# Nanobody edits at the surface of a bacterial PIN domain-containing protein

The target is a PIN domain-containing protein from bacteria.

Target sequence: MRLLLDTHVVLWTLDDSPRLGTRARELMTARGAECFVSAVSFWEIAIKAGLRRKDFRVDADRLIEACLAAGLRLLPFAPAHAIRVARLPRHHADPFDRALVAQALVEPLTLLTRDAKLAPYGSVVRVA

Starting nanobody, numbered sequentially along the chain: EVQLVESGGGLVQAGGSLRLSCVASGITLKFRRNAWYRQPPGNERDWVATISFLSTEYADSVKGRFTVSRDNAKNTLYLQMNSLEPEDTATYYCWDRREKIWGQGTLVTVSS

Predicted structure:
């Protein structure tokens, strides 16, 4: 299964957070599973690191190295992904999440998330 | 069954070095948040260091002297201890947050 991890799933994976549920862990560790992290997620983290959230202690510059060491594959954000965002139904307003859904549709990948609000986008989204 | 087994403890003179190992079985350490703790004689267990892909963290008393690391191919957690002091004398335990399990410990004695 070729998974695009949403931003929170990436961080929870790297820190072995209990917020990452058992089902998500099973999907990500299944034999032949490929896990991708988007450039959009690094951008979102860089913005939020400037906000200095209490539950978020991430050096954004070191995050790329951590993702590679964990075996995650980096996924650039291309014009084709950006164009697809404009065609998405407005089920969800968060621009980062919309970019990830668009990217998953174009590649294709399955977007793995805990956010049930993304489920209306259909089978491209796996809420786990 | 999940097990953590520590080794590498022993007697060392002050200023010396030791490397502790913690071999895991029944789990894969690669994606885990693991820690080293120590229990000095007659005292409570104290946190020493924590490692995940996201970060490494150290207690103030060991910063700059101890390094936690992991060899995912050997499923082994390490603690490199340099510039050892008599106050570092303790039984050292590894710990897995997800399973909430401890190893049996390895004794480190630092003599002056």
């Amino acid at each position: 299964m070729r998974l695009l991890l949403d931003t929170h799933v990436v961080l929870w994976t790297l820190d072995d957070s209990p917020r990452l549920g058992t089902r998500a862990r099973e999907l990500m560790t299944a034999r032949g599973a490929e896990c991708f992290v988007s450039a959009v997620s690094f951008w979102e983290i860089a913005i939020k690191a400037g906000l200095r959230r209490k539950d978020f202690r991430v050096d954004a510059d070191r995050l790329i190295e951590a993702c590679l060491a964990a075996g995650l594959r980096l996924l650039p954000f291309a014009p084709a992904h950006a164009i697809r965002v404009a065609r998405l139904p407005r089920h969800h307003a968060d621009p980062f999440d919309r970019a990830l859904v668009a990217q998953a549709l174009v590649e294709p990948l399955t977007l793995l998330t805990r956010d049930a609000k993304l489920a209306p986008y259909g089978s491209v989204v796996r809420v786990a | 069954e999940v097990q953590l087994v520590e080794s590498g403890g022993g007697l060392v003179q002050a200023g010396g070095s030791l490397r502790l190992s913690c071999v895991a079985s029944g789990i894969t350490l690669k994606f885990r948040r693991n820690a080293w703790y120590r229990q000095p004689p007659g005292n409570e267990r104290d946190w020493v260091a924590t490692i995940s892909f996201l970060s490494t963290e150290y207690a103030d008393s060991v910063k700059g002297r101890f390094t936690v690391s992991r060899d995912n191919a050997k499923n082994t957690l390490y603690l490199q201890m340099n510039s050892l002091e008599p106050e570092d004398t303790a039984t050292y335990y590894c710990w897995d947050r997800r399973e909430k399990i401890w190893g049996q410990g390895t004794l480190v004695t630092v003599s002056s």

All structures and binding outcomes described here are computational predictions, and none comes from an experiment.

## CDR1 and the target surface opposite

The first step is R33S, in the binder's CDR1. R33 forms a salt bridge with target D15, and its backbone hydrogen-bonds to target D16. The binder is modified through this edit, and its predicted affinity falls sharply. The variant cannot be placed reliably on the target, so its contacts are unknown. Serine presumably lacks both the reach and the charge to engage this acidic site.

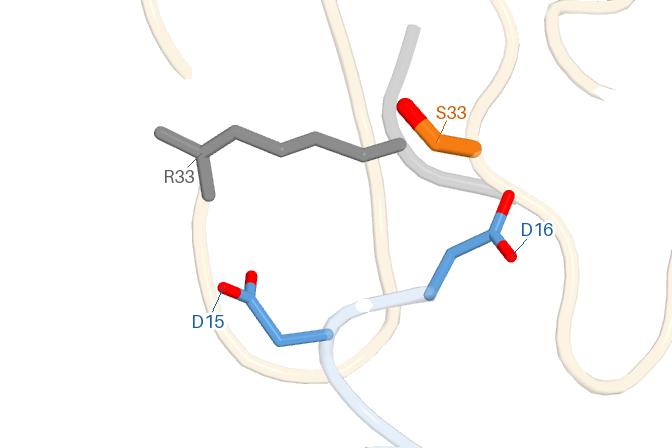
R33S beside target D15 and D16, with the old side chain in gray, the new one in orange and target residues in blue. The close-ups each come from a single predicted structure, whose polar contacts are dashed; a bond that most other predictions lack is treated as absent in the text.

The starting design remains the template, the best design so far, and the next step applies F31R+S52Y to it. F31 in CDR1 rests against target T13 and A70, while S52 in CDR2 hydrogen-bonds to target D15 and the L14 backbone. The predicted consequence is greatly weakened binding, with no dependable pose. A charge at a nonpolar contact could be responsible, as could a bulky ring in place of a small serine, and the pair does not separate them.

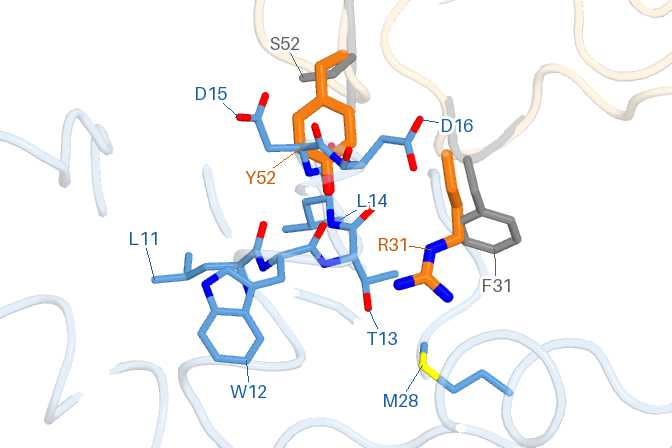
F31R+S52Y laid onto the template's pose, near target residues including T13, L14 and D15.

F31M edits position 31 alone, exchanging the ring that meets target T13 and A70 for a flexible, nonpolar chain. Under this edit, modelled binding is far worse, and the binder's placement is uncertain. In this template, hydrophobic character alone seems insufficient to replace the phenylalanine.

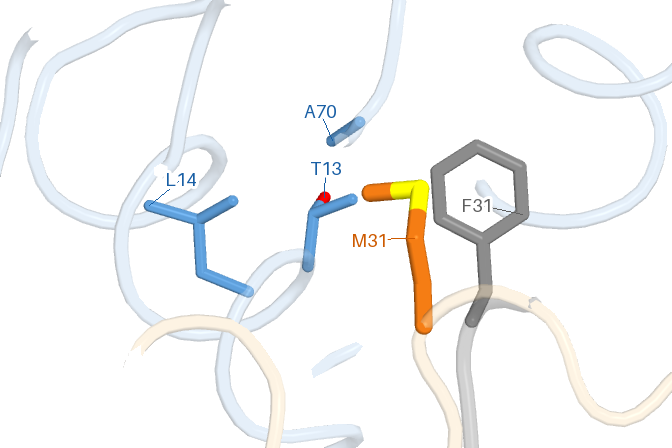
F31M superimposed on the template's pose, with target T13, L14 and A70.

R33G removes the side chain that pairs with target D15, at a residue whose backbone also bonds to target D16. With the binder so modified, its computed affinity drops steeply, and no clear binding mode emerges. Glycine may loosen CDR1, but the similar result with serine points to loss of the arginine as the shared cause.

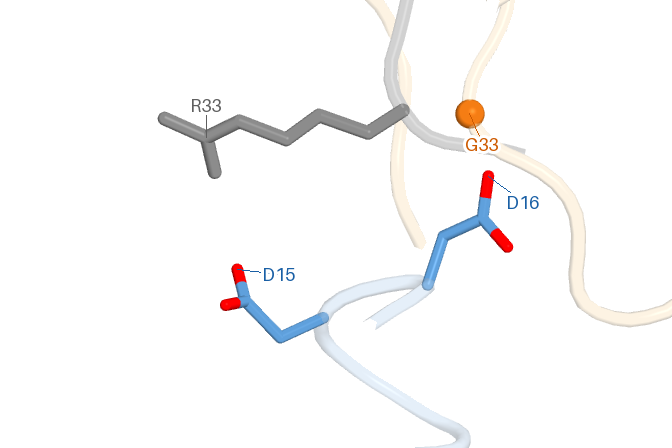
R33G next to target D15 and D16.

## CDR3 and the target's loop backbone

R97H lies in CDR3, where the arginine donates hydrogen bonds to the backbone of target D15 and D16. Its expected consequence is much weaker binding. No trustworthy pose is available, but histidine, being shorter and mostly neutral, probably cannot maintain those bonds, and nothing in this variant compensates.

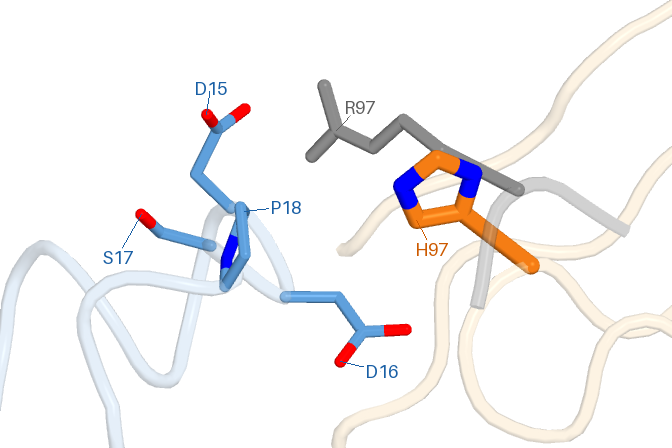
R97H with target D15, D16, S17 and P18.

R97D reverses the charge of the same arginine, giving up its hydrogen-bond donors to the target backbone. Under R97D, predicted binding is far worse, and the complex is poorly defined. Made alone, the edit plausibly leaves too little positive charge facing target D15 and D16, while adding a carboxylate that could repel them.

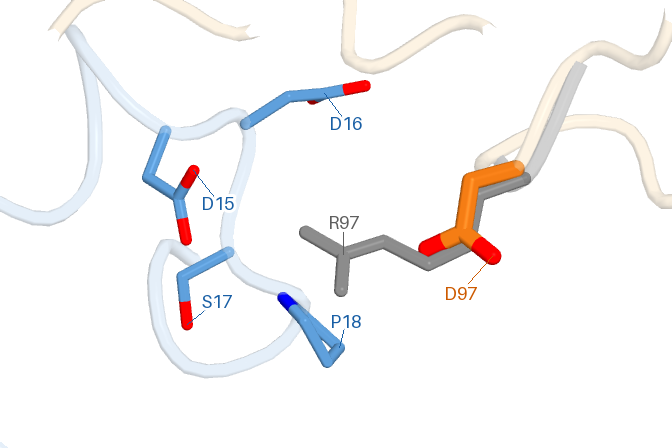
R97D laid onto the template's pose, beside target D15 through P18.

## The helical hydrophobic patch

F31A+L54I alters two nonpolar contacts. F31 lies against target T13 and A70, and L54 in CDR2 touches target L14, D15 and V58 while sharing a main-chain hydrogen bond with L14. The binder is modified through both edits, and its modelled affinity falls a long way, leaving the pose unresolved. Alanine may leave a gap, or isoleucine may fit badly, but neither edit can be singled out.

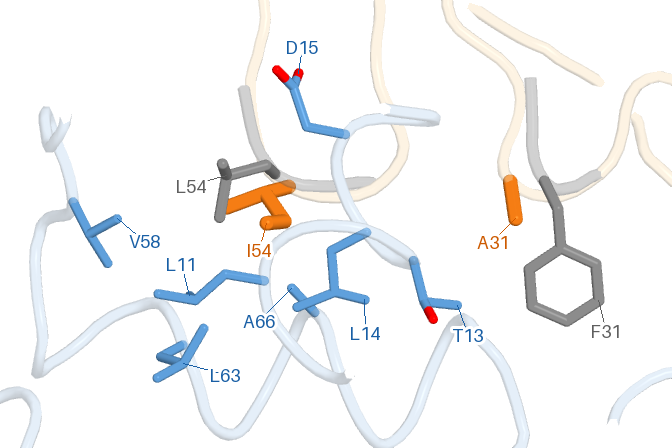
F31A+L54I overlaid on the template's pose, among target residues including T13, L14, D15 and V58.

L54V shortens the leucine that contacts target L14, D15 and V58, this time without a second edit. The computed consequence is severely weakened binding, with no reliable placement. Valine, like isoleucine, branches next to the backbone, which suggests that leucine's reach and more distant branching matter beside the main-chain bond to target L14.

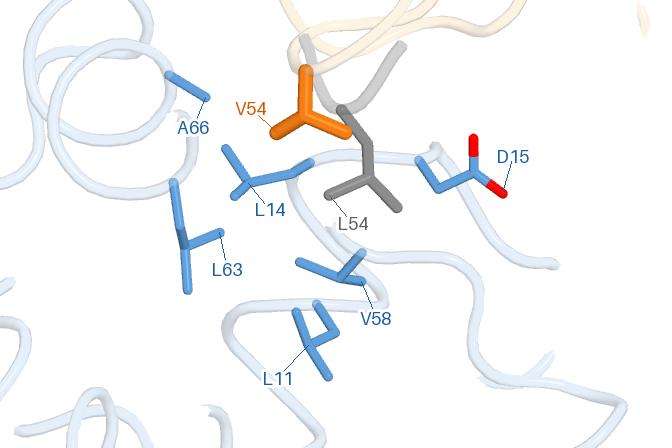
L54V on the template's pose, with target L11, L14, D15, V58, L63 and A66.

K30Y puts an aromatic ring in CDR1, where the lysine leans on target A70. Under this edit, binding is predicted to be much worse, and the new contacts cannot be assigned. The lysine's modest contact does not explain so large a loss, although its flexibility or charge may contribute.

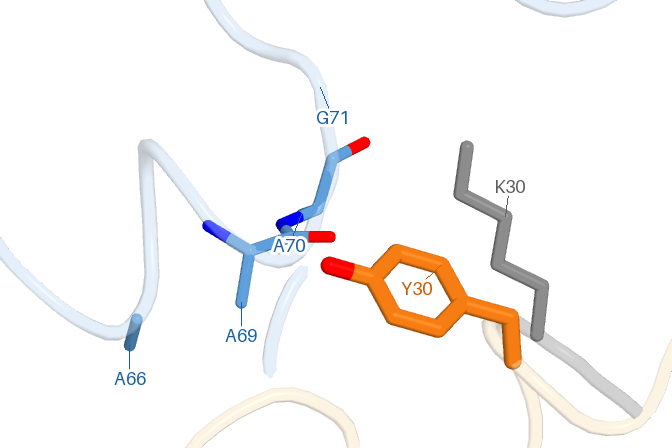
K30Y superimposed on the template's pose, near target A66, A69, A70 and G71.

F53V+S55Y falls within CDR2. F53 covers target L14, A69 and A70 and bonds to L14 backbone to backbone, whereas S55 only grazes target D15. Modified through this pair, the binder loses predicted affinity, though less drastically than in the preceding steps. Its pose is uncertain. Valine may be too short for the patch, or tyrosine may be awkward beside the aspartate.

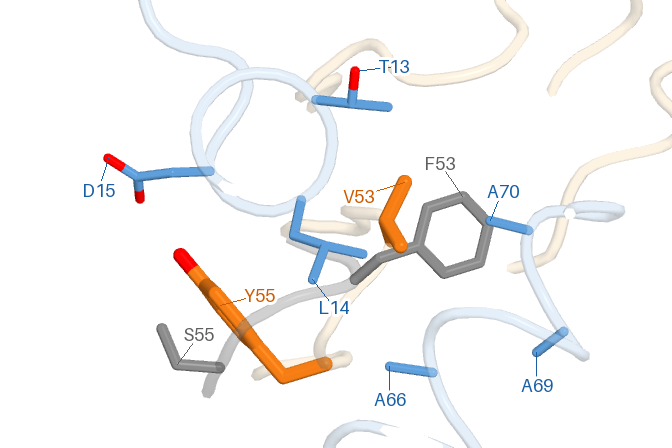
F53V+S55Y with target residues including L14, D15, A69 and A70.

## Around target L14 and D15

S52D places a carboxylate where the serine hydrogen-bonds to target D15 and the L14 backbone. The modelled consequence is a large loss of binding, with no settled pose. Aspartate cannot normally donate a side-chain hydrogen bond, and it probably repels target D15. The template is still the starting design.

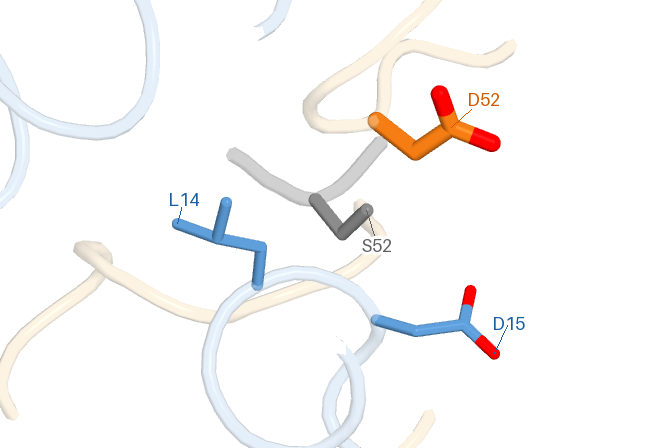
S52D beside target L14 and D15.

F53L replaces the ring lying across target L14, A69 and A70 with a smaller aliphatic group. Under F53L, predicted binding is better, and the variant becomes the template. L53 retains the main-chain bond to target L14 and the packing against L14 and A70, but not A69. Elsewhere, F31 leaves target T13, S52 loses its bond to the target L14 backbone, and L54 leaves target V58. These losses do not explain a gain. Leucine may simply fit more comfortably than phenylalanine while reaching farther than valine.

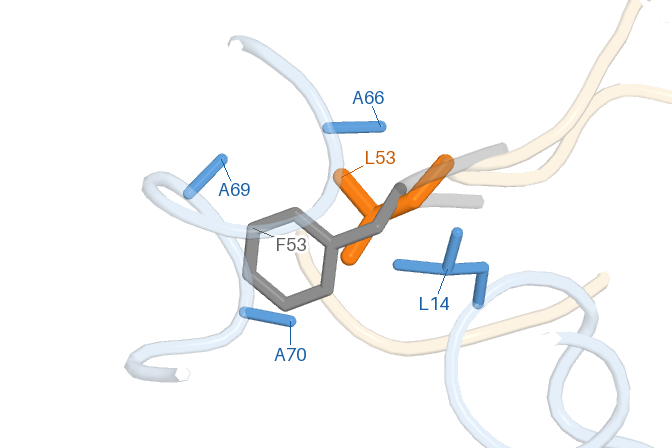
F53L against target L14, A66, A69 and A70.

S55R+R97D edits CDR2 and CDR3 together. In the template, S55 has no stable contact with the target, and R97 hydrogen-bonds to the backbone of target D15 and D16. The predicted consequence is strengthened binding, and both edits join F53L in the template. R55 forms a salt bridge with target D15, D97 merely brushes target P18, and L54 gains contact with target L11. Since R97D alone was highly unfavorable, the new arginine plausibly compensates for the old one. That remains an inference, because S55R is not tried alone and the template has changed in between.

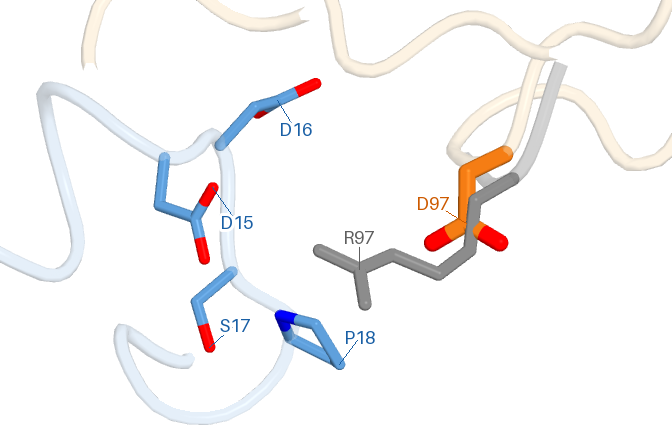
The R97D edit with target D15, D16, S17 and P18.

R33N substitutes a neutral amide for the CDR1 arginine, which still pairs with target D15 and bonds through its backbone to target D16. With this modification, the binder's expected affinity falls sharply, and no credible pose remains. Asparagine fares like serine and glycine, so the long, positive side chain appears necessary even with R55 present.

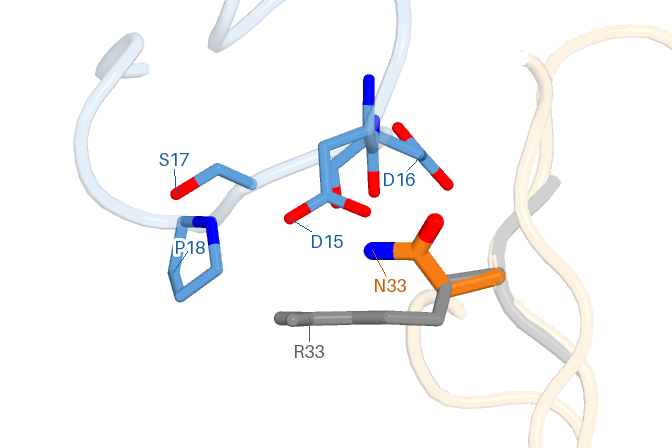
R33N laid onto the template's pose, beside target D15 through P18.

S52T adds a methyl group to the serine that sits against target D15 and hydrogen-bonds to it. The computed consequence is stronger binding, and the edit is carried forward. T52 preserves both interactions, and R33 gains a hydrogen bond to the target D15 backbone. Unlike aspartate or tyrosine, threonine keeps a hydroxyl close to the main chain, and its branch may help hold that group in position.

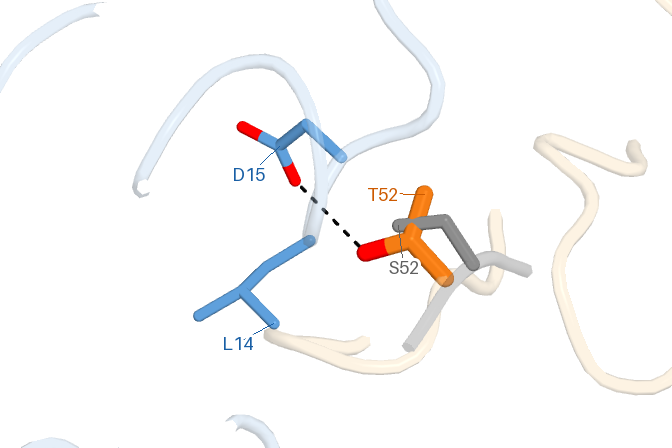
S52T next to target L14 and D15.

## The CDR1 and CDR3 flanks

F31M is now applied to a template carrying S52T+F53L+S55R+R97D, in which F31 packs only against target A70. Under the edit, modelled binding is better, and M31 enters the template. Methionine also rests on target A70, so the contacts alone do not account for the gain. The same edit was strongly unfavorable in the starting design, where the ring also met target T13. With that contact already gone, a flexible chain may suit the remaining space better.

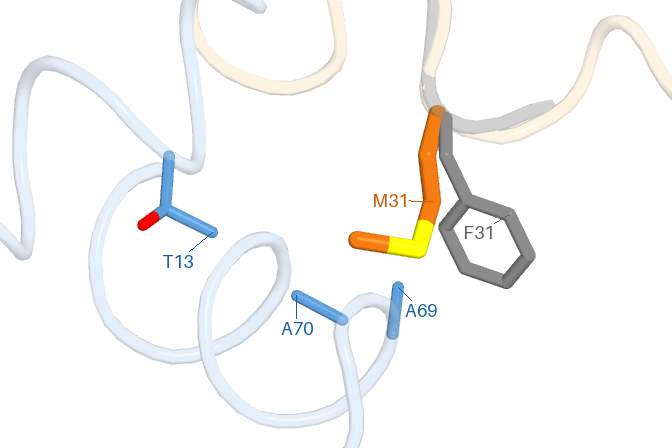
F31M with target T13, A69 and A70.

R98Q neutralizes a CDR3 arginine that forms a salt bridge with target D16 but also lies near the positive charge of target R25. The binder is modified through R98Q, and its predicted affinity drops steeply. The variant has no well-defined pose. The attraction to target D16 apparently outweighs any repulsion from target R25, and glutamine cannot supply it.

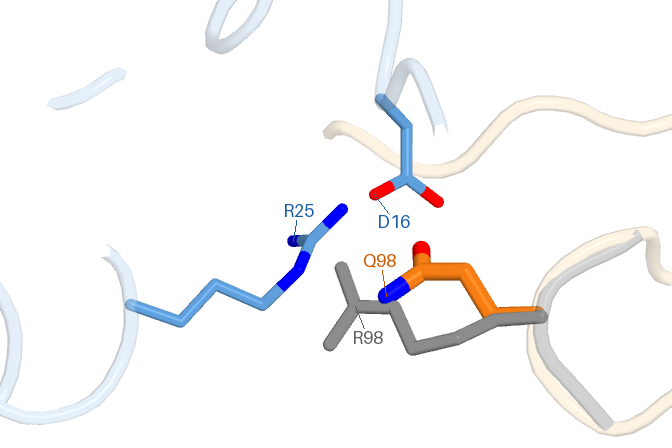
R98Q overlaid on the template's pose, with target D16 and R25.

R32F introduces an aromatic ring in CDR1, where the arginine makes only glancing contact with target D16. The expected consequence is greatly weakened binding, so the template is unchanged. F32 likewise scarcely meets target D16. The variant even recovers two contacts that had lapsed in the template, the R33 salt bridge with target D15 and the L54 packing against target L11. The contacts therefore do not explain the loss, which might reflect reduced long-range attraction or an altered CDR1 conformation.

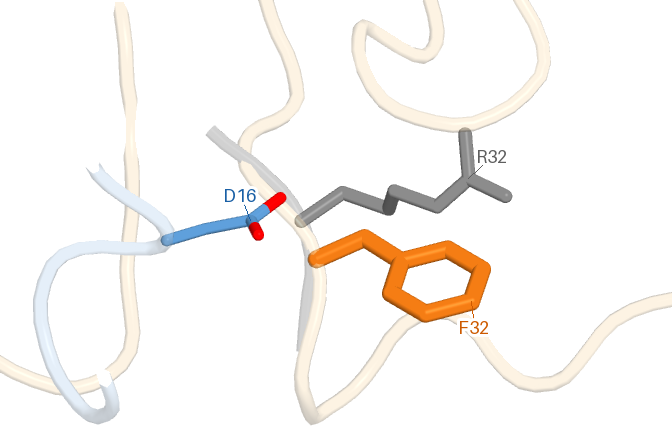
R32F beside target D16.

## The interface as a whole

The best design carries F31M+S52T+F53L+S55R+R97D. It is predicted to bind far better than the starting nanobody, and its interface is modelled with confidence.

Final sequence: EVQLVESGGGLVQAGGSLRLSCVASGITLKMRRNAWYRQPPGNERDWVATITLLRTEYADSVKGRFTVSRDNAKNTLYLQMNSLEPEDTATYYCWDDREKIWGQGTLVTVSS

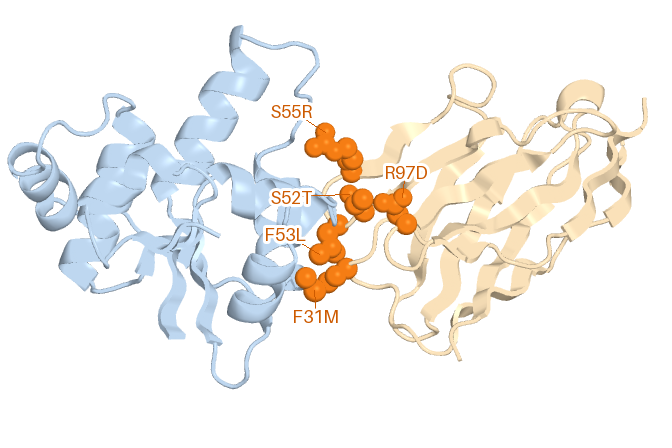
The whole final complex, with the target in pale blue, the binder in pale orange and the side chains that differ from the start as orange spheres.

The predictions favor a binder that surrounds target D15 and D16 with positive charge and hydrogen-bond donors. In the final model, R55 pairs with target D15 and R98 with target D16, while R33 hydrogen-bonds to the D15 backbone and, through its own backbone, to D16. Binder position 52 is best served by a small hydroxyl-bearing residue directed at target D15, with threonine preferred to serine. Arginine is also preferred to phenylalanine at position 32, despite its slight contact.

On the neighboring helical surface, the predictions favor nonpolar side chains of particular shapes. Leucines at binder positions 53 and 54 pack against target L14 and hydrogen-bond to it through the main chain. L53 and M31 cover target A70, and K30 rests on target A69.

The predictions disfavor short or neutral replacements for R33, glutamine at 98, an acid at 52, valine at 54 and aromatic rings at 30 or 32. Binder positions 31 and 97 depend on context. Methionine at 31 is favored only after other parts of the interface have changed, and giving up R97 is favored only in a design that also gains R55 beside target D15.